# Design review: a minibinder against a Chloroflexota guanylate cyclase domain-containing protein

Target sequence, possibly a single domain of this bacterial protein: MTAFETDIARLTVPEDPPPLLAEDCPTCGAGLPEGSRFCNQCGRALGTTLAGAPGDVVTILFADLEGWTSFASGVGHEEVREVILGFHALVREQVGRHGGFEVKQMGDGFMIAFANPTRAVACAADIQRSMSAQYVPPGTRLVRVCVGINSGDAIREGDDFFGHTVNVASRIAGRADGGQVLVSEVTRVLAGHVEGARFVDIGRRRLRGLSGRIRLFEVVWED

Starting binder, 65 residues: MRYERELRRIRRRFLNGEMTPEEVKEWLKNFFKDVRDDKSISEFERGRAQVFAGNMFFLVKEREQ

The predicted pose of the binder on its target:
């Protein structure tokens, strides 16, 4: 179980050639012919598999802090840094647990890629749970995160992903309120059932900078 | 978790009028230092403490008005 899931998770990350000049597969231990792109025994990709080729489906997740400007003003620079480091640690924990690849950090937010859209949605839900405060008075403003997810083909260059799929994911995240997870219809369909989460159709919406309207779903992650 | 429990105590004291905004801000500076330097907790535990301390800044700022 774990080795196969590990191989899937590695396929969602940009892969520099693995440092493995080793003769054995790092997953199953099988001997490898020199120059192998795949392990003959377990099917593991050996660091030269391209993601983002035409026809490949990728799921892109953006996570951003709500109200960054308001949050940063009135708080000392050092304390702002500490809170941001905390937010990053919470996101990275969930990304690791769900097999996501951190594509890049953009200011206070992240762009994460997943091969498995079900895992992306579960990750988003768990990020929100990680950010949930206990024992706060009603109406208290909180450090909150906005998440947007989209799936489709994308162009991969090195460690990055480009194209319409990525732009749409970014705009979906920009529309999400703090504590909200929004996904495209494509992501909703591809994700199927997600344990601990349910989808609510919020209708067709215009996204800033994009023509037309896109059907969006909210992922409800609260018990 | 120790740090989250400490934050709850300080929040309660502040809401009860037992601490000024300035006293809470000073306490938070020391809290961040303690959390950052504590090698006995996971990065996840550290992260929650740091984010929840950020929630205290919003609360304090609201009461300064």
């Amino acid at each position: 179980m774990t080795a196969f899931e590990t191989d899937i998770a590695r396929l969602t990350v940009p892969e520099d050639p693995p440092p493995l000049l080793a003769e054995d597969c790092p997953t199953c231990g099988a001997g490898l012919p020199e120059g192998s792109r795949f392990c003959n025994q377990c099917g593991r990709a050996l660091g030269t598999t391209l993601a983002g080729a035409p026809g490949d489906v990728v799921t892109i997740l953006f996570a951003d802090l709500e109200g960054w400007t308001s949050f940063a003003s009135g708080v000392g620079h050092e304390e702002v840094r500490e809170v941001i480091l905390g937010f990053h640690a919470l996101v990275r924990e969930q990304v690791g647990r769900h097999g996501g690849f951190e594509v890049k950090q953009m200011g206070d937010g992240f762009m994460i890629a997943f091969a498995n859209p079900t895992r992306a949605v579960a990750c988003a839900a768990d990020i929100q749970r990680s950010m949930s405060a206990q024992y706060v008075p009603p109406g208290t403003r909180l450090v909150r995160v906005c998440v947007g997810i989209n799936s489709g083909d994308a162009i991969r260059e090195g460690d990055d992903f480009f194209g319409h799929t990525v732009n749409v994911a970014s705009r979906i995240a920009g529309r999400a309120d703090g504590g909200q997870v929004l996904v495209s219809e494509v992501t909703r369909v591809l994700a199927g059932h997600v344990e601990g989460a349910r989808f609510v159709d919020i209708g067709r919406r215009r996204l800033r900078g994009l023509s037309g309207r896109i059907r969006l779903f909210e992922v409800v992650w609260e018990d | 978790m120790r740090y989250e429990r400490e934050l709850r105590r300080i929040r309660r004291r502040f809401l009860n009028g037992e601490m000024t905004p300035e006293e809470v801000k000073e306490w938070l500076k020391n809290f961040f230092k303690d959390v950052r330097d504590d090698k006995s907790i996971s990065e996840f535990e550290r992260g929650r403490a740091q984010v929840f301390a950020g929630n205290m800044f919003f609360l304090v700022k609201e009461r300064e008005q």

The site combined a helical face, including target E79, E82, G86, F87 and L90, with a loop spanning target S132 to V143. The binder's third helix made most of the contacts. Its V51 sat among target G86, F87, L90, M131 and V143, while its N55 and F58 met the loop. From the second helix, binder F32 and R36 faced the acidic patch around target E82.

All structures and binding effects here were predicted, not measured, and may be mistaken. Each mutant was made from the incumbent, the best design up to that point.

## F52G and F58H

Relative to the starting design, F52G with F58H seemed to leave predicted complex formation about the same. Glycine gave up the packing of binder F52 on target S132 and A133. Histidine kept position 58 against target R141, L142 and V143, exchanged target F71 for W68, and hydrogen-bonded to the R141 backbone. Gains may have offset losses, and neither change was kept.

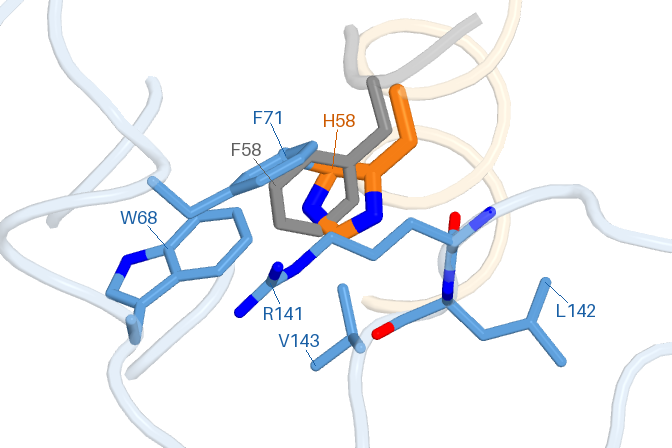
F58H beside target W68, F71 and R141 to V143, with the old side chain gray, the new one orange and target residues blue. Here and below, any dashes link polar atoms that lie close in one sampled model; the text follows the consensus of the predictions, so the two can differ.

## R48L and V51A

Predicted consequence of R48L with V51A: greatly weakened binding. No reliable bound structure emerged. Alanine would fill less of the hydrophobic patch beneath binder V51, and a leucine side chain cannot repeat the hydrogen bond from binder R48 to the target S130 backbone. Either loss could have been responsible.

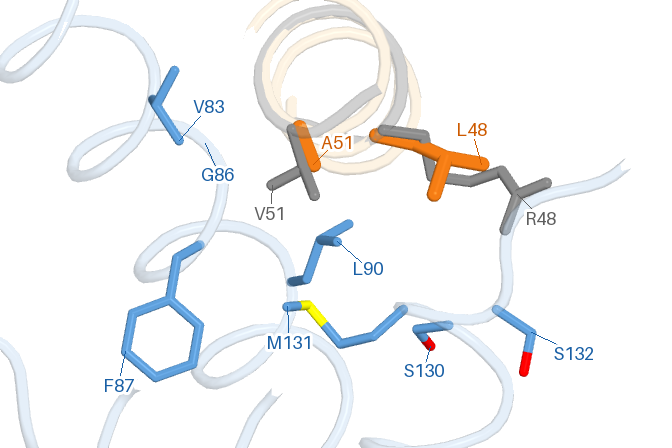
R48L and V51A laid onto the earlier pose, near target F87, L90, S130 and M131.

## F58L and E62D

With F58L and E62D introduced, the computed verdict for binding was improvement. Leucine retained the phenylalanine's contacts with target F71, R141, L142 and V143, so a ring appeared unnecessary. Binder E62 had lacked a steady partner, whereas the shorter D62 formed a salt bridge with target R141. That bridge plausibly helped, though neither change was tested alone. This mutant became the incumbent.

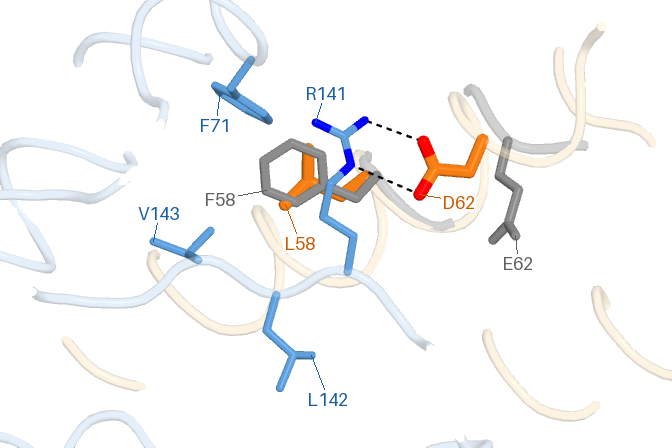
F58L and E62D with target F71, R141, L142 and V143.

## F32W and D62Q

Compared with the incumbent, F32W with D62Q was predicted to disfavor complex formation. The bulkier tryptophan still met target E79 and E82 but lost V83. Neutral glutamine replaced the salt bridge to target R141 with hydrogen bonds to the G139 and R141 backbone. The lost charge pair, a poorer fit at binder position 32, or both could explain the decline.

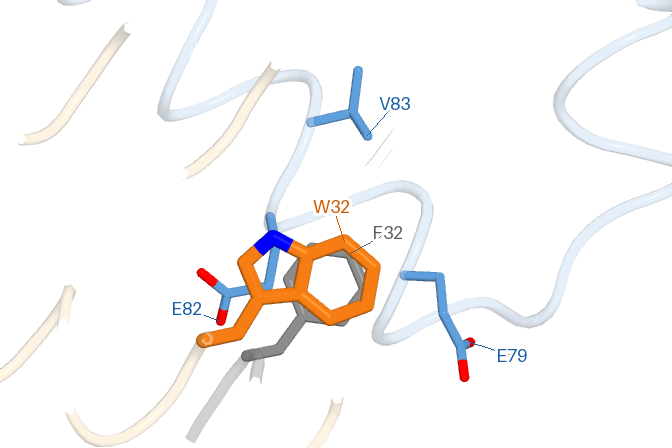
F32W next to target E79, E82 and V83.

## F44D and R48P

The modelled consequence of F44D with R48P was much weaker binding, and the binder could not be placed with confidence. Binder F44 had lain against target L90, E93 and S130, with binder R48 also covering L90. Aspartate would put negative charge beside that leucine and glutamate. Proline would remove the arginine's hydrogen bond and probably distort the third helix.

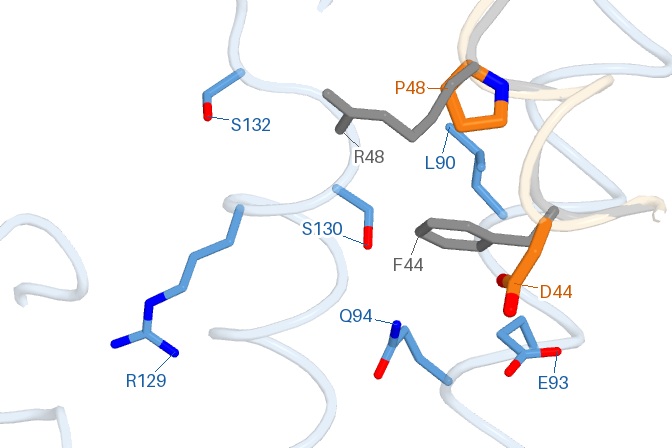
F44D and R48P superimposed on the earlier pose, near target L90, E93 and S130.

## R8E and M56I

When R8E and M56I were introduced, the predicted verdict was essentially no change in binding. Neither original residue had held a steady target contact. Afterwards, binder E8 in the first helix only grazed target Q134, and binder I56 remained unengaged. Both positions appeared peripheral, and the incumbent stayed.

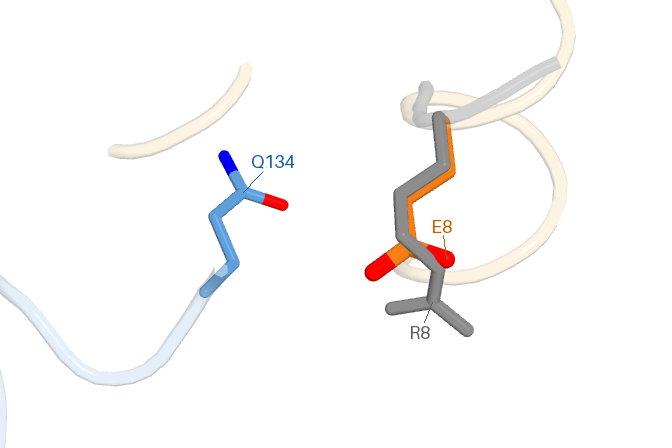
R8E alongside target Q134.

## E43N and F52L

Against the incumbent, E43N with F52L seemed to leave modelled complex formation largely unaffected. Binder position 43 only brushed target A89 with either side chain. Leucine at 52 kept target A133 but lost S132, whose backbone gained a hydrogen bond from binder R48. As with F52G, losing the ring appeared tolerable, but the changes were not carried forward.

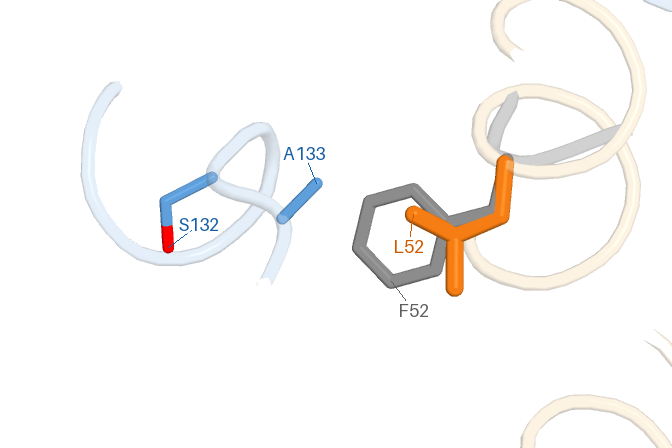
F52L by target S132 and A133, with the old binder laid onto the new pose.

## R11A and N55A

Expected consequence of R11A with N55A: sharply weakened binding. Binder R11 had hydrogen-bonded to the backbone of target Y135, and binder N55 to that of target V143. Both bonds vanished, leaving A11 against target P137 and A55 in only faint contact with the loop. Binder R48 also lost its bond to target S130. The loop's exposed backbone probably needed polar partners, although the two changes could not be weighed separately.

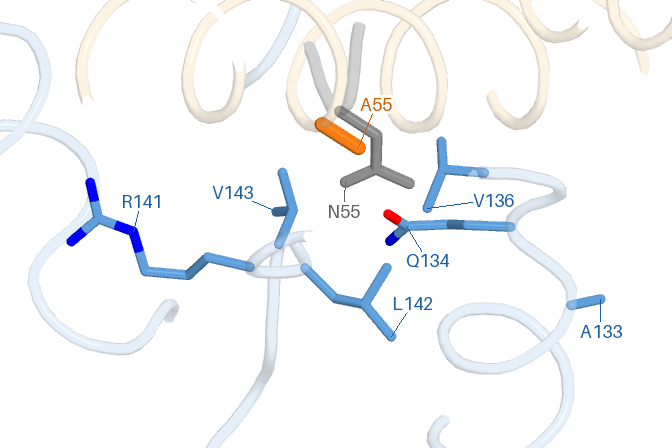
N55A amid target A133, Q134, V136 and R141 to V143.

## F32Y and Q50R

With F32Y and Q50R in place, the computed verdict for binding was no appreciable change. Binder Q50 had hydrogen-bonded to target E82 and the G86 backbone. Arginine instead formed a salt bridge with E82 and reached target L85. Tyrosine, like tryptophan, lost target V83, and binder V51 again lost target F87. A useful charge pair may have balanced a less suitable ring. The incumbent was retained.

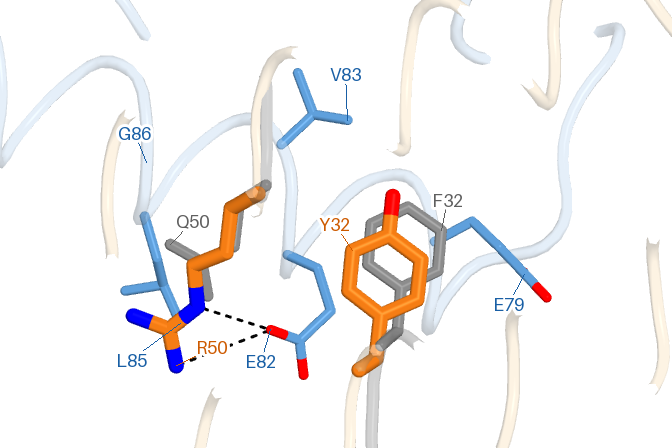
F32Y and Q50R facing target E79, E82, V83, L85 and G86.

## K29M and F32Y

Relative to the incumbent, K29M with F32Y was predicted to strongly disfavor complex formation, and no dependable complex resulted. Binder K29 had only skimmed target E79, so its contacts hardly explain so large a drop. Its charge may have mattered near the acidic patch, or tyrosine may have carried a cost that Q50R had previously masked.

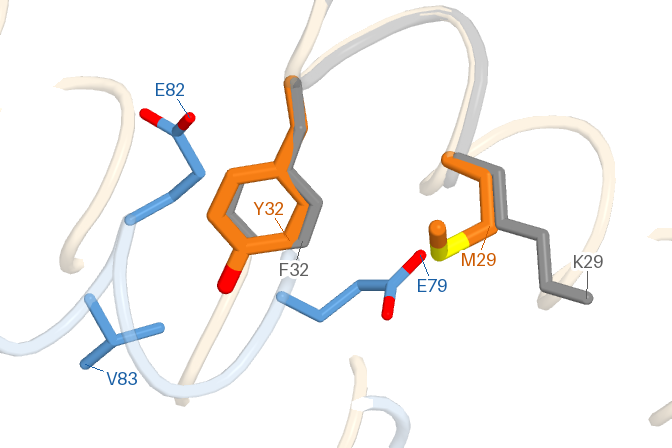
K29M and F32Y laid onto the earlier pose, beside target E79, E82 and V83.

## G47S and Q50Y

The predicted consequence of G47S with Q50Y was far weaker binding, with the binder's placement uncertain. Binder G47 had lightly touched target G86, A89 and L90, where closely approaching helices may leave no room even for serine. Tyrosine would also put a rigid ring where glutamine had hydrogen-bonded to target E82 and G86. Crowding at either position was plausible.

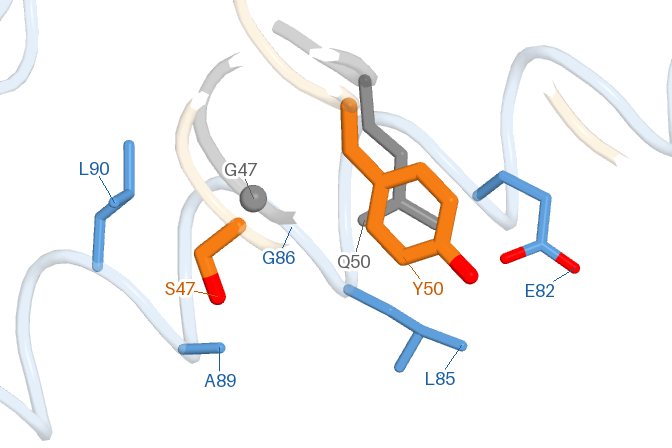
G47S and Q50Y with target E82, L85, G86, A89 and L90.

## N55L and K61Y

Once N55L and K61Y were introduced, the modelled verdict for binding was severe impairment. No trustworthy pose remained to inspect. Leucine resembles asparagine in size, but its side chain cannot hydrogen-bond to the target V143 backbone. Binder K61 had bonded to the backbone of target S70 and S73, which tyrosine might not reproduce. Both replacements of N55 thus accompanied large losses, though each came with another change.

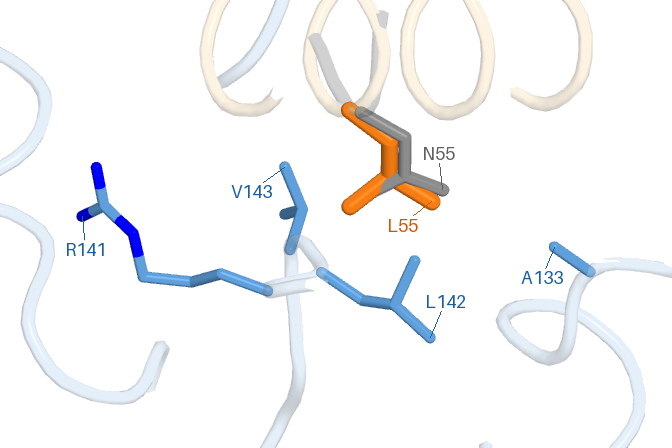
N55L overlaid on the earlier pose, near target A133, R141, L142 and V143.

## R36P and E43D

Compared with the incumbent, R36P with E43D appeared to disfavor computed complex formation heavily. Proline still touched target E82 but lost the arginine's salt bridges to target E78 and E82, and it may have disturbed the second helix. Farther away, binder V51 lost target V143, and binder F52 shifted from target S132 and A133 to Q134. Binder position 43 stayed marginal, making proline the likelier cause.

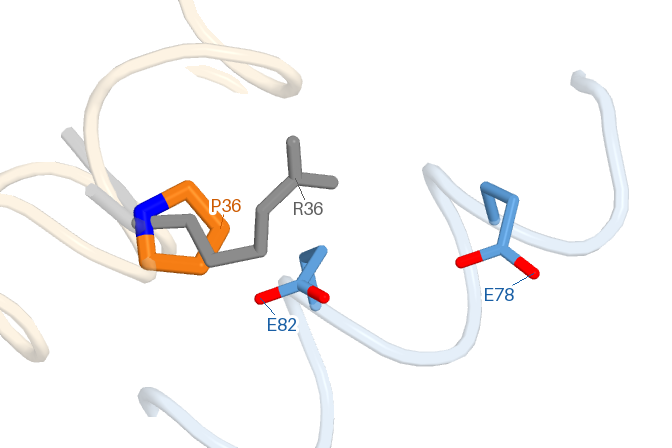
R36P opposite target E78 and E82.

## R36L and L58R

Computed consequence of R36L with L58R: greatly weakened binding, without a reliable bound arrangement. Leucine at binder position 36 could not form the salt bridges to target E78 and E82. Arginine at 58 would bring charge onto hydrophobic target F71, L142 and V143, close to the like-charged R141. Either mismatch could account for the result.

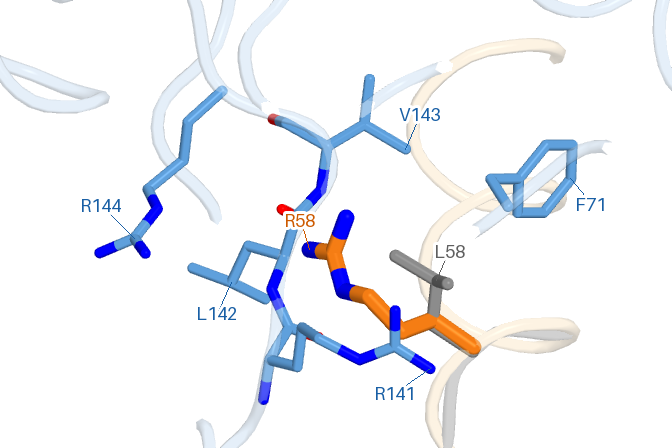
L58R placed on the earlier pose, among target F71 and R141 to R144.

## F32L and Q50R

With F32L and Q50R introduced, the predicted verdict for binding was improvement. Binder R50 formed a salt bridge with target E82, while binder R36 lost its own. Leucine lay against target E79 and E82 without reaching V83, and binder K29 now packed against E79.

This mutant differed from the one carrying F32Y and Q50R only at position 32, so leucine appeared to suit that position better than tyrosine when R50 was present. Both touched the same target residues, leaving the reason unclear. Both changes were kept.

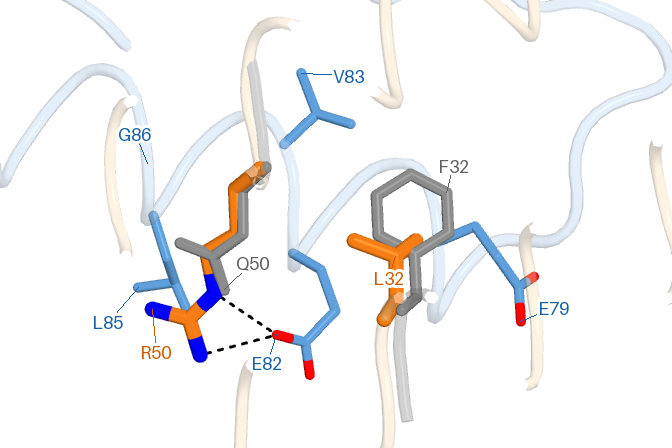
F32L and Q50R beside target E79, E82, V83, L85 and G86.

## F32L, Q50R, F58L and E62D together

The best design overall carried these four changes and was predicted to bind far better than the start, with a confidently modelled interface.

Final sequence: MRYERELRRIRRRFLNGEMTPEEVKEWLKNFLKDVRDDKSISEFERGRARVFAGNMFLLVKDREQ

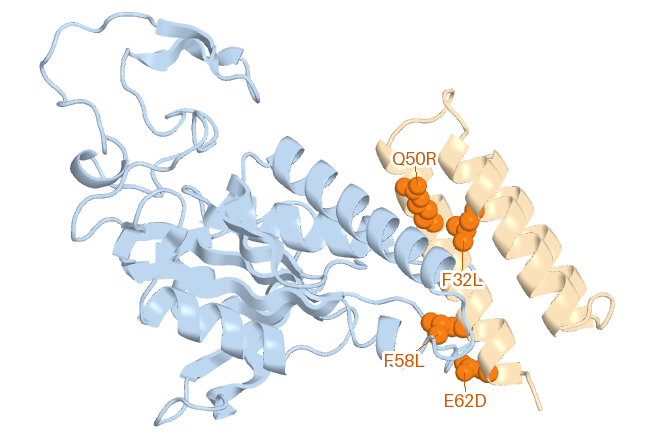
The whole final complex, with the target pale blue, the binder pale orange and side chains that differ from the start as orange spheres.

## What this target wants from a binder

The predictions favored a third helix presenting hydrophobic side chains along the site: binder F44 over target L90, binder V51 among target F87, M131 and V143, and binder L58 against target F71 and L142. Binder F57 covered target V75 and E79 but was never varied. Between and beside these, the favored designs kept polar side chains that bonded to the target backbone, with binder R48 reaching S130, N55 reaching V143 and K61 reaching the region around S73.

They also favored complementary charges, with binder D62 paired to target R141, and binder R50, K29 and R36 near the acidic patch. Alongside R50, leucine was preferred to tyrosine at binder position 32. Binder positions 8, 43, 52 and 56 looked more tolerant.

Because changes came in pairs, the warnings for single positions remain inferences. The predictions argued against prolines in the binder's contacting helices, charge at 44 or 58, shrinking V51, and removing the amide of N55. They likewise discouraged stripping positive charge from 29 or 36, enlarging G47, and placing tyrosine at 50 or tryptophan at 32.